Side-chain replacements in a minibinder against FabZ

The target is FabZ from Flavobacteriaceae.

Target sequence: MRTTRKEKSFPIKNRTFLKKLIPHREPMILVDTLHHHNATGLLGSLLILEEGPFVINGEFSEAGILEHMAQCVALHTGYSGYLTEKPVREGYIGAIKNAEIIQLPKIGEIITTRVTISYSAMDMMLVQLESSIQTLVIATAEMSTILKPLPS

Starting binder, 72 residues: MKPKLSLSTPEDLERFLEQFFKVAEKLGDKALIEKFKRKALKVDDGNNPALKKVKEKYKKKFEELQEKVEKQ

Co-folded model of the target and the binder:
């Protein structure tokens, strides 16, 4: 695959730029750093702040973790589109499977998520997700995603 | 030990969906409510009737929230 834009230096933390890559908007943006991207994966992260959505009693909730994971998947698609000068395409989750959450991040901690694409065809992807605090894996999930058709 | 969530039990699914519902309720954003409703319906239930009941419960809760926000 060829790209038509210069790859940016990682990590990417510029919020204005990241917002262009995903359809999510404030206050529901749950990824603040892009650490790595290639054709089959991404590494993204989020600093857990007291006033963030899904923070309950000082912890980032299970739903928050799954939404953060989904946004990392959207970020992969968005950055791939950026590299090829294609418009950002909105997608949706086709299924969530095998979600297991062992531990919740606390305020001040950084959740880091690895996206691995296990299958990709046309506008569909199957992805594996692994989230960690530092080096401790705290959550895993499998998702499928479907891009919305482009207008003719 | 810290909670383990698996979307294959009715109790865990209910807790998961309630978390999305509470955020949608707090923010009151029409597009977000619709998005979370659709996400709730996409959780794999394996044709388990107990999971289907939870999904239907939250579909109705989101629909009621949509109506409430539309009247404001």
């Amino acid at each position: 695959m060829r790209t038509t834009r210069k790859e940016k230096s990682f990590p990417i933390k510029n919020r204005t730029f990241l917002k262009k890559l995903i359809p999510h908007r404030e206050p529901m943006i749950l990824v603040d750093t892009l650490h790595h991207h290639n054709a089959t994966g991404l590494l993204g992260s989020l600093l857990i702040l007291e006033e963030g959505p899904f923070v309950i009693n000082g912890e980032f909730s299970e739903a928050g973790i799954l939404e953060h994971m989904a946004q990392c998947v959207a970020l992969h698609t968005g950055y791939s589109g950026y590299l090829t000068e294609k418009p950002v395409r909105e997608g949706y989750i086709g299924a969530i499977k095998n979600a297991e959450i062992i531990q919740l991040p606390k305020i001040g901690e950084i959740i880091t998520t690895r996206v691995t694409i296990s299958y990709s065809a046309m506008d569909m992807m199957l992805v594996q997700l692994e989230s960690s605090i530092q080096t401790l894996v705290i959550a895993t999930a499998e998702m499928s995603t479907i891009l919305k058709p482009l207008p003719s | 030990m810290k909670p383990k969530l698996s979307l294959s039990t009715p109790e865990d699914l209910e807790r998961f969906l309630e978390q999305f519902f509470k955020v949608a309720e707090k923010l009151g954003d029409k597009a977000l409510i619709e998005k979370f409703k659709r996400k709730a319906l996409k959780v794999d239930d394996g044709n388990n009737p107990a999971l289907k009941k939870v999904k239907e419960k939250y579909k109705k809760k989101f629909e009621e929230l949509q109506e409430k926000v539309e009247k404001q």

All structures and binding effects described here come from computation, and none has been measured.

The first variant is Phe16Tyr/Lys35Ile/Asp44Pro, and the predicted outcome is a loss of affinity. In the binder's first helix, Tyr16 keeps the phenylalanine's contacts with target Ala63 and Leu66 but leaves Glu62. In the second helix, Ile35 cannot make the lysine's hydrogen bond to target His24, and in the following loop Pro44 gives up target Lys97. The binder shifts, gaining a hydrogen bond to the target's Val55 backbone but losing one to Ile101, along with packing at Pro27 and Met28. No single replacement can be blamed.

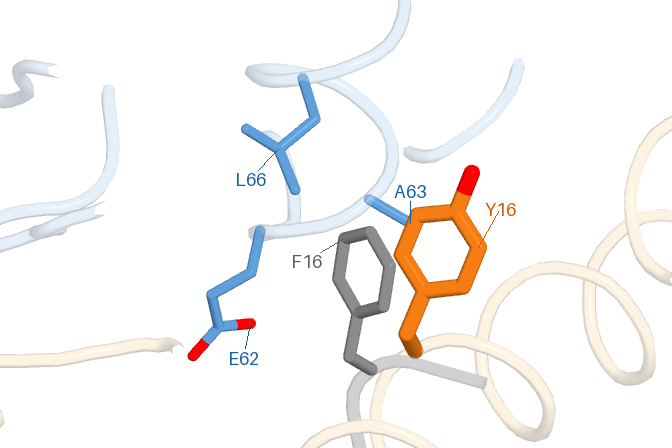
Phe16Tyr beside target Glu62, Ala63 and Leu66, with the old side chain gray, the new one orange and target residues blue. Here and below, any dashes link polar atoms that lie close in one sampled model; the text goes by what most predictions agree on, which may be fewer bonds.

For the Leu7Ser variant, predicted affinity declines sharply. Leu7, in the binder's opening loop, rests against target Ala99, and with serine there the binder cannot be placed reliably. A small polar side chain probably cannot supply the hydrophobic anchor this loop needs.

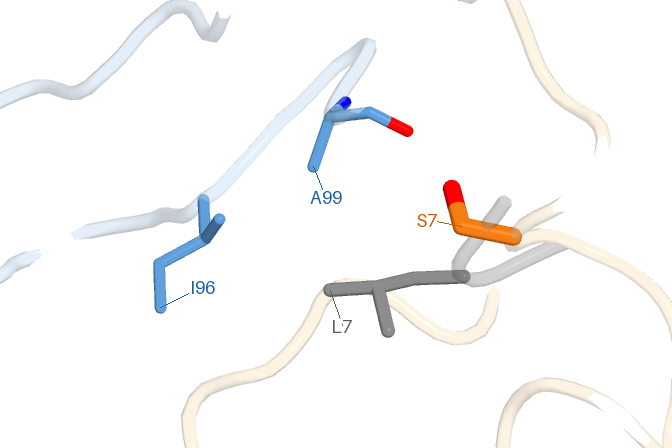
Leu7Ser, laid onto the earlier design's pose, near target Ile96 and Ala99.

The Lys42Ile variant is expected to bind about as strongly as the running best, still the starting design. Lys42, in the second helix, only grazes the target strand from Ile93 to Ile96. Isoleucine settles against Ile93, Gly94 and Ile96 and forms a backbone hydrogen bond with Ile96, but these additions bring no clear benefit.

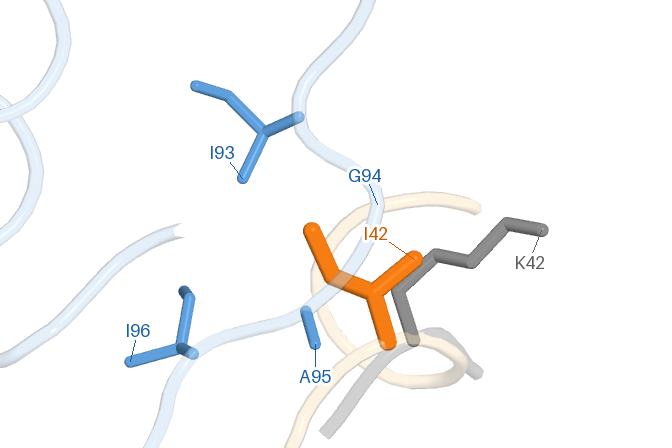
Lys42Ile beside target Ile93, Gly94, Ala95 and Ile96.

The Met1Val/Gln19Tyr/Val23Ile variant looks, in the model, like a far worse binder than the running best, and its position on the target is uncertain. Binder Met1 makes little contact to begin with, while Val23 lies against target Phe54. Gln19, in the first helix, hydrogen-bonds to target Glu62 and to the backbone of Glu62 and Ala63. Swapping its amide for a bulky ring is a plausible cause, though the three replacements cannot be separated.

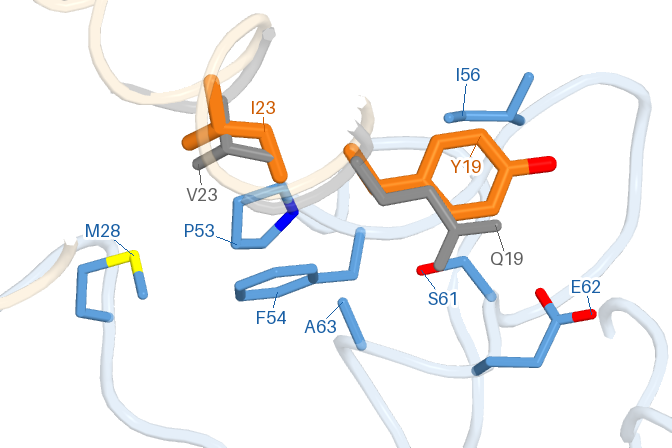
Gln19Tyr and Val23Ile among target Met28, Pro53, Phe54, Ile56, Ser61, Glu62 and Ala63.

Modelling Arg15Tyr suggests poorer binding to the target. Arg15, in the first helix, forms a salt bridge with target Glu62, which the uncharged tyrosine hardly reaches. Binder Gln19 gains a hydrogen bond to target Ser61, while Lys35 loses its bond to target His24. The decline probably reflects the missing charge pair.

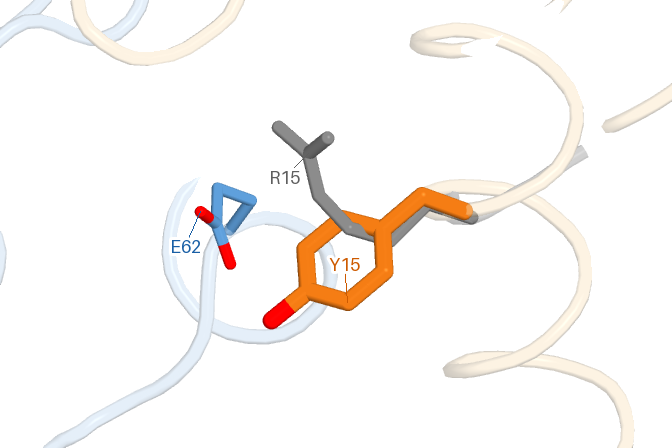
Arg15Tyr beside target Glu62.

The binder bearing Asp44Glu is predicted to stick about as well as the running best. The longer loop residue keeps its negative charge and its contact with target Lys97. A backbone hydrogen bond to target Ile96 appears, and binder Lys4 meets target Leu104, but either acid seems to serve.

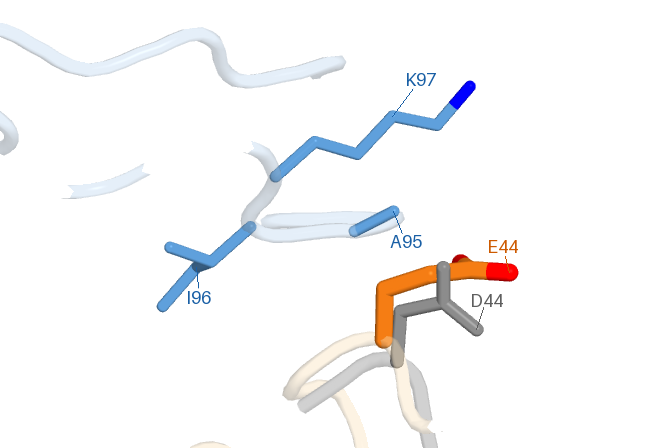
Asp44Glu beside target Ala95, Ile96 and Lys97.

For Leu5Phe, the predicted outcome is a gain of affinity. Both residues, in the opening loop, lie against target Glu62 and Ile101 and share a backbone hydrogen bond with Ile101. Nearby, binder Pro3 now contacts target Glu100. The ring may fill the space more fully, although its unchanged partners leave this unproven. This variant becomes the running best.

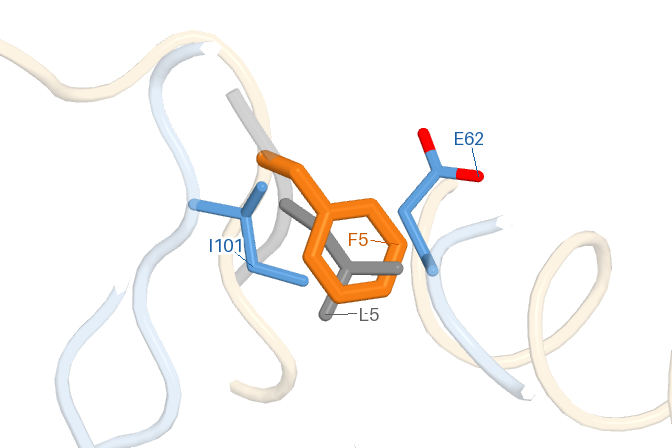
Leu5Phe beside target Glu62 and Ile101.

For the Phe5Met variant, computed affinity holds about steady. Methionine keeps the contact with target Glu62 and the backbone bond to Ile101, but loses the packing against Ile101, and binder Phe20 leaves target Glu67. A hydrophobic side chain with enough reach may matter more than aromaticity. Phe5 stays.

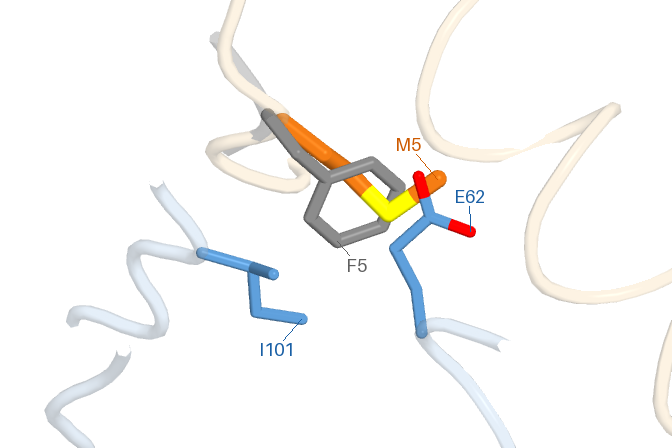
Phe5Met beside target Glu62 and Ile101.

The Val23Trp variant is expected to bind less strongly than the running best. Val23, in the first helix, sits against target Pro53 and Phe54, and tryptophan keeps both while extending to Met28. Extra contact is not always a better fit, and the large indole may crowd this patch.

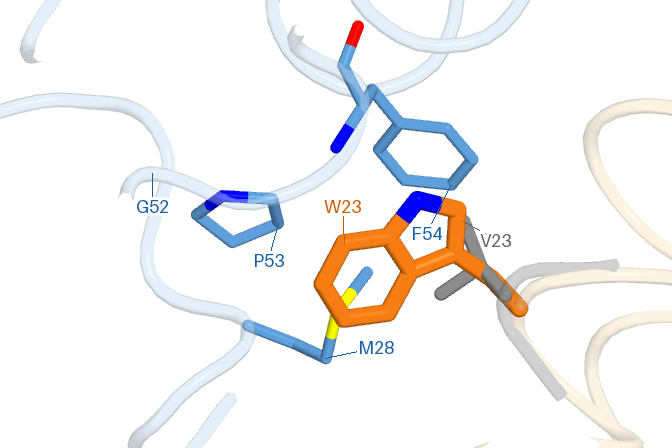
Val23Trp among target Met28, Gly52, Pro53 and Phe54.

The Pro3Ile variant looks, by prediction, like neither a better nor a worse binder than the running best. Either side chain leans on target Glu100 from the opening loop, so proline's rigidity seems dispensable. Binder Gln19 loses its hydrogen bond to the backbone of target Glu62 at no evident cost.

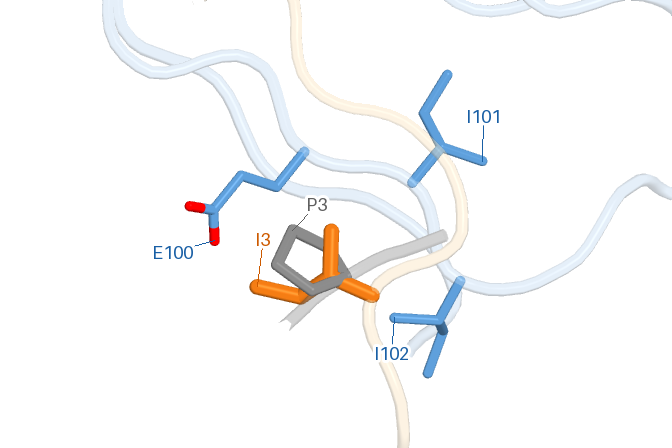
Pro3Ile beside target Glu100, Ile101 and Ile102.

Modelling Lys35Tyr suggests essentially unchanged binding. Like lysine, tyrosine can donate a hydrogen bond, and it keeps the one to target His24. It adds another to target Glu67 and lies against both residues, while binder Phe20 loses touch with Glu67. A positive charge appears optional here.

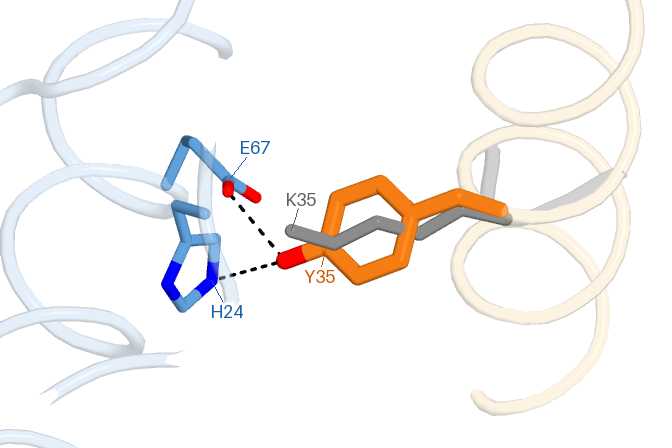
Lys35Tyr beside target His24 and Glu67.

The binder bearing Pro3Asp/Leu7Val/Val23Ala is predicted to stick far worse than the running best. Ala23 retains valine's contacts with target Pro53 and Phe54, but the opening loop comes loose. Asp3 leaves target Glu100, perhaps repelled by its like charge, and Val7 loses both the packing and the backbone hydrogen bond that leucine has with target Ala99. Binder Lys4 also releases target Ile101 and Ile102, and Phe16 leaves target Glu62. This agrees with the sensitivity seen for Leu7Ser, without isolating position 7.

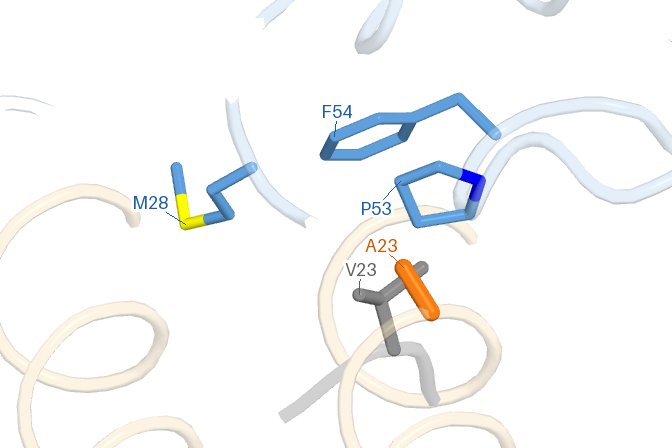
Val23Ala beside target Met28, Pro53 and Phe54.

For Lys39Met, the predicted outcome is a gain of affinity. Lys39, in the second helix, forms a salt bridge with target Glu67 and lies against target Ile96. Methionine keeps only the latter contact. A charge partly buried beside a hydrophobic residue may cost more in lost hydration than its salt bridge returns. This variant, which also carries Phe5, becomes the running best.

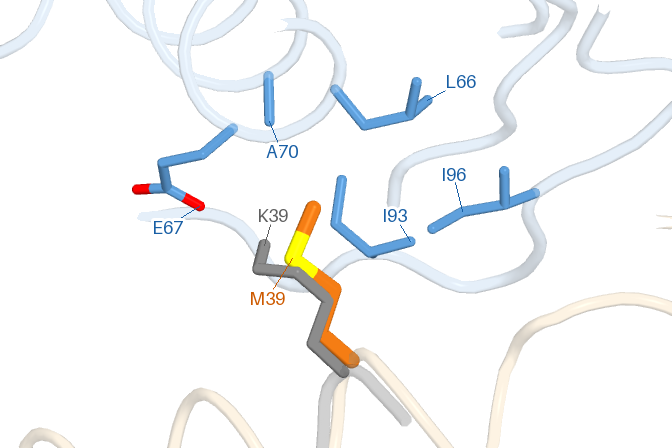
Lys39Met among target Leu66, Glu67, Ala70, Ile93 and Ile96.

For the Ser6Asn/Phe16Val/Lys42Ala variant, predicted affinity improves. Asn6, like the serine, only brushes target Ala99 and Glu100. Val16 keeps target Glu62 and Leu66 but gives up Ala63. Ala42 loses target Gly94 while retaining Ile93 and the backbone hydrogen bond to Ile96, which lysine also makes in the running best. Binder Met39 leaves target Ile96. Smaller side chains might let the helices seat more comfortably, but the contacts do not explain the gain or assign it to one replacement. All three are carried forward.

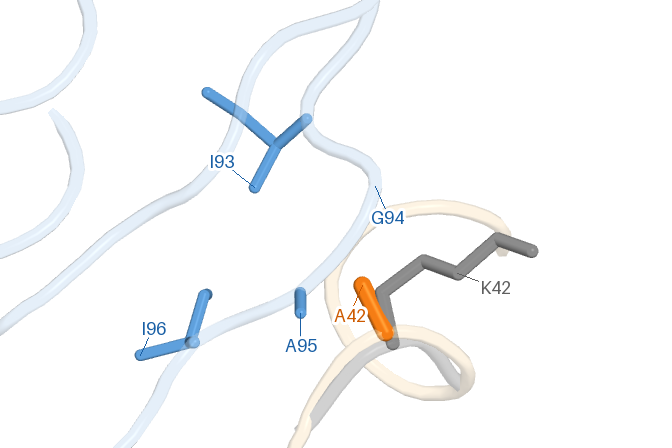
Lys42Ala beside target Ile93, Gly94, Ala95 and Ile96.

The Phe20Leu/Leu32Phe/Arg38Leu variant is expected to bind about as strongly as the running best. Leu20, in the first helix, preserves the contacts with target Phe54 and Ala63. In the second helix, Phe32 extends from target Met28 to Arg25 and Pro27, and Leu38 loses arginine's faint contact with target Tyr92. Binder Asp29 gains a salt bridge to target Arg25 and Met39 meets target Leu66 and Ile96, while Gln19 loses its bond to the target's Glu62 backbone. The effects may be small or may cancel.

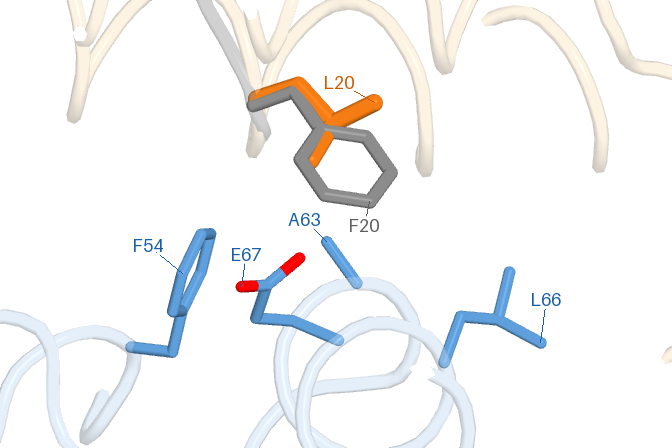
Phe20Leu among target Phe54, Ala63, Leu66 and Glu67.

The Val43Phe variant looks, in the model, about equal to the running best. Val43, in the loop after the second helix, touches target Ile96, and the ring reaches Leu66 as well. The opening loop rearranges, with binder Phe5 trading target Glu62 for Ala99 and Leu7 trading Ala99 for Lys97. The bulk seems to be accommodated without reward.

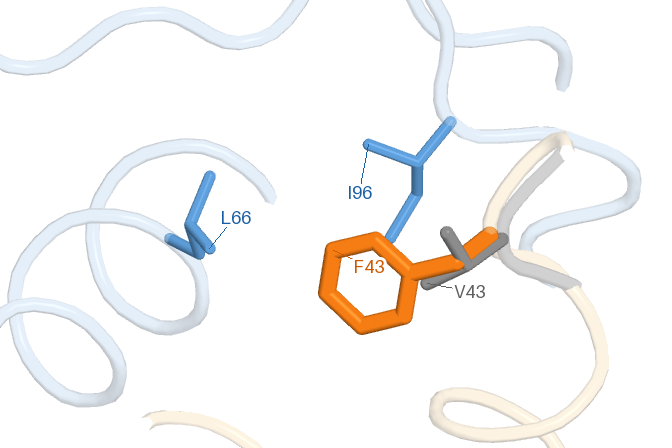
Val43Phe beside target Leu66 and Ile96.

Modelling Phe5Met on the current running best again suggests essentially unchanged binding. Methionine now keeps phenylalanine's contacts with target Glu62 and Ile101, including the backbone hydrogen bond. Binder Lys4 adds target Leu104 and Phe20 adds target Leu66. Position 5 thus tolerates methionine in two backgrounds.

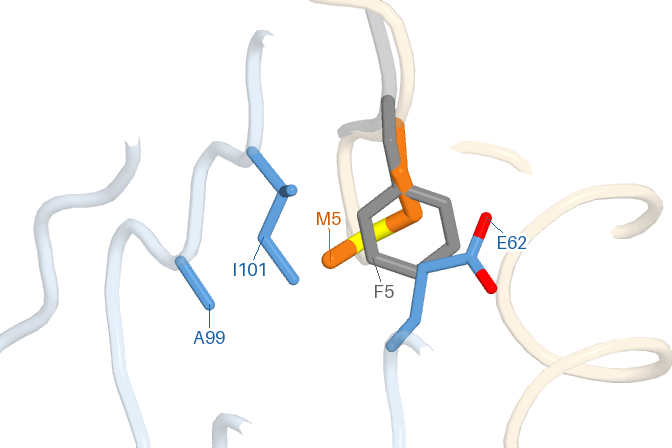
Phe5Met beside target Glu62, Ala99 and Ile101.

The best design overall carries Leu5Phe/Ser6Asn/Phe16Val/Lys39Met/Lys42Ala. It is predicted to bind far better than the starting design, with a confidently modelled interface.

Final sequence: MKPKFNLSTPEDLERVLEQFFKVAEKLGDKALIEKFKRMALAVDDGNNPALKKVKEKYKKKFEELQEKVEKQ

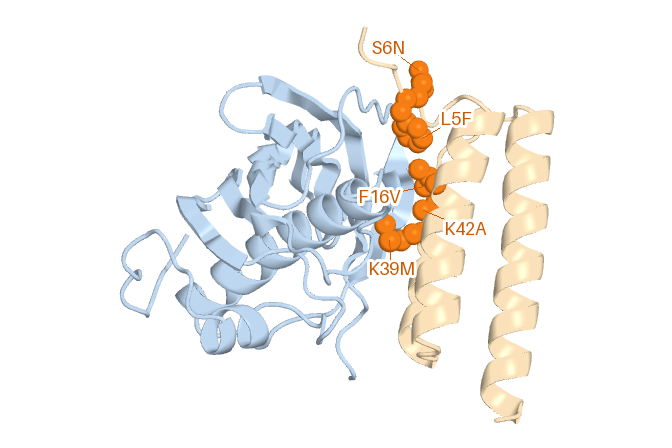
The final complex, with the target pale blue, the binder pale orange and side chains that differ from the start as orange spheres.

For this target, the predictions favor an opening loop held against target Ala99 and Ile101 by backbone hydrogen bonds and hydrophobic side chains, with phenylalanine or methionine at binder position 5 and leucine at 7. In the first helix, they favor Arg15 opposite target Glu62, with Gln19 hydrogen-bonding to Glu62 and Ala63. The best design covers the target's Pro27, Met28, Phe54, Ala63 and Leu66 with nonpolar residues at binder positions 16, 20, 23, 27, 32 and 36, including valines at 16 and 23.

In the second helix, the predictions favor methionine over lysine at 39 and accept either lysine or tyrosine as the donor to target His24 at 35. Lys35 also pairs with target Glu67 in the final model. Binder positions 42 to 44 follow the target strand around Ile96, partly through backbone bonds, and tolerate several side chains. The changes to avoid are a shorter or polar residue at 7, loss of the charge at 15, tryptophan at 23 and, less certainly, a ring at 19 or an acid at 3. Added contacts alone are a poor guide to predicted affinity.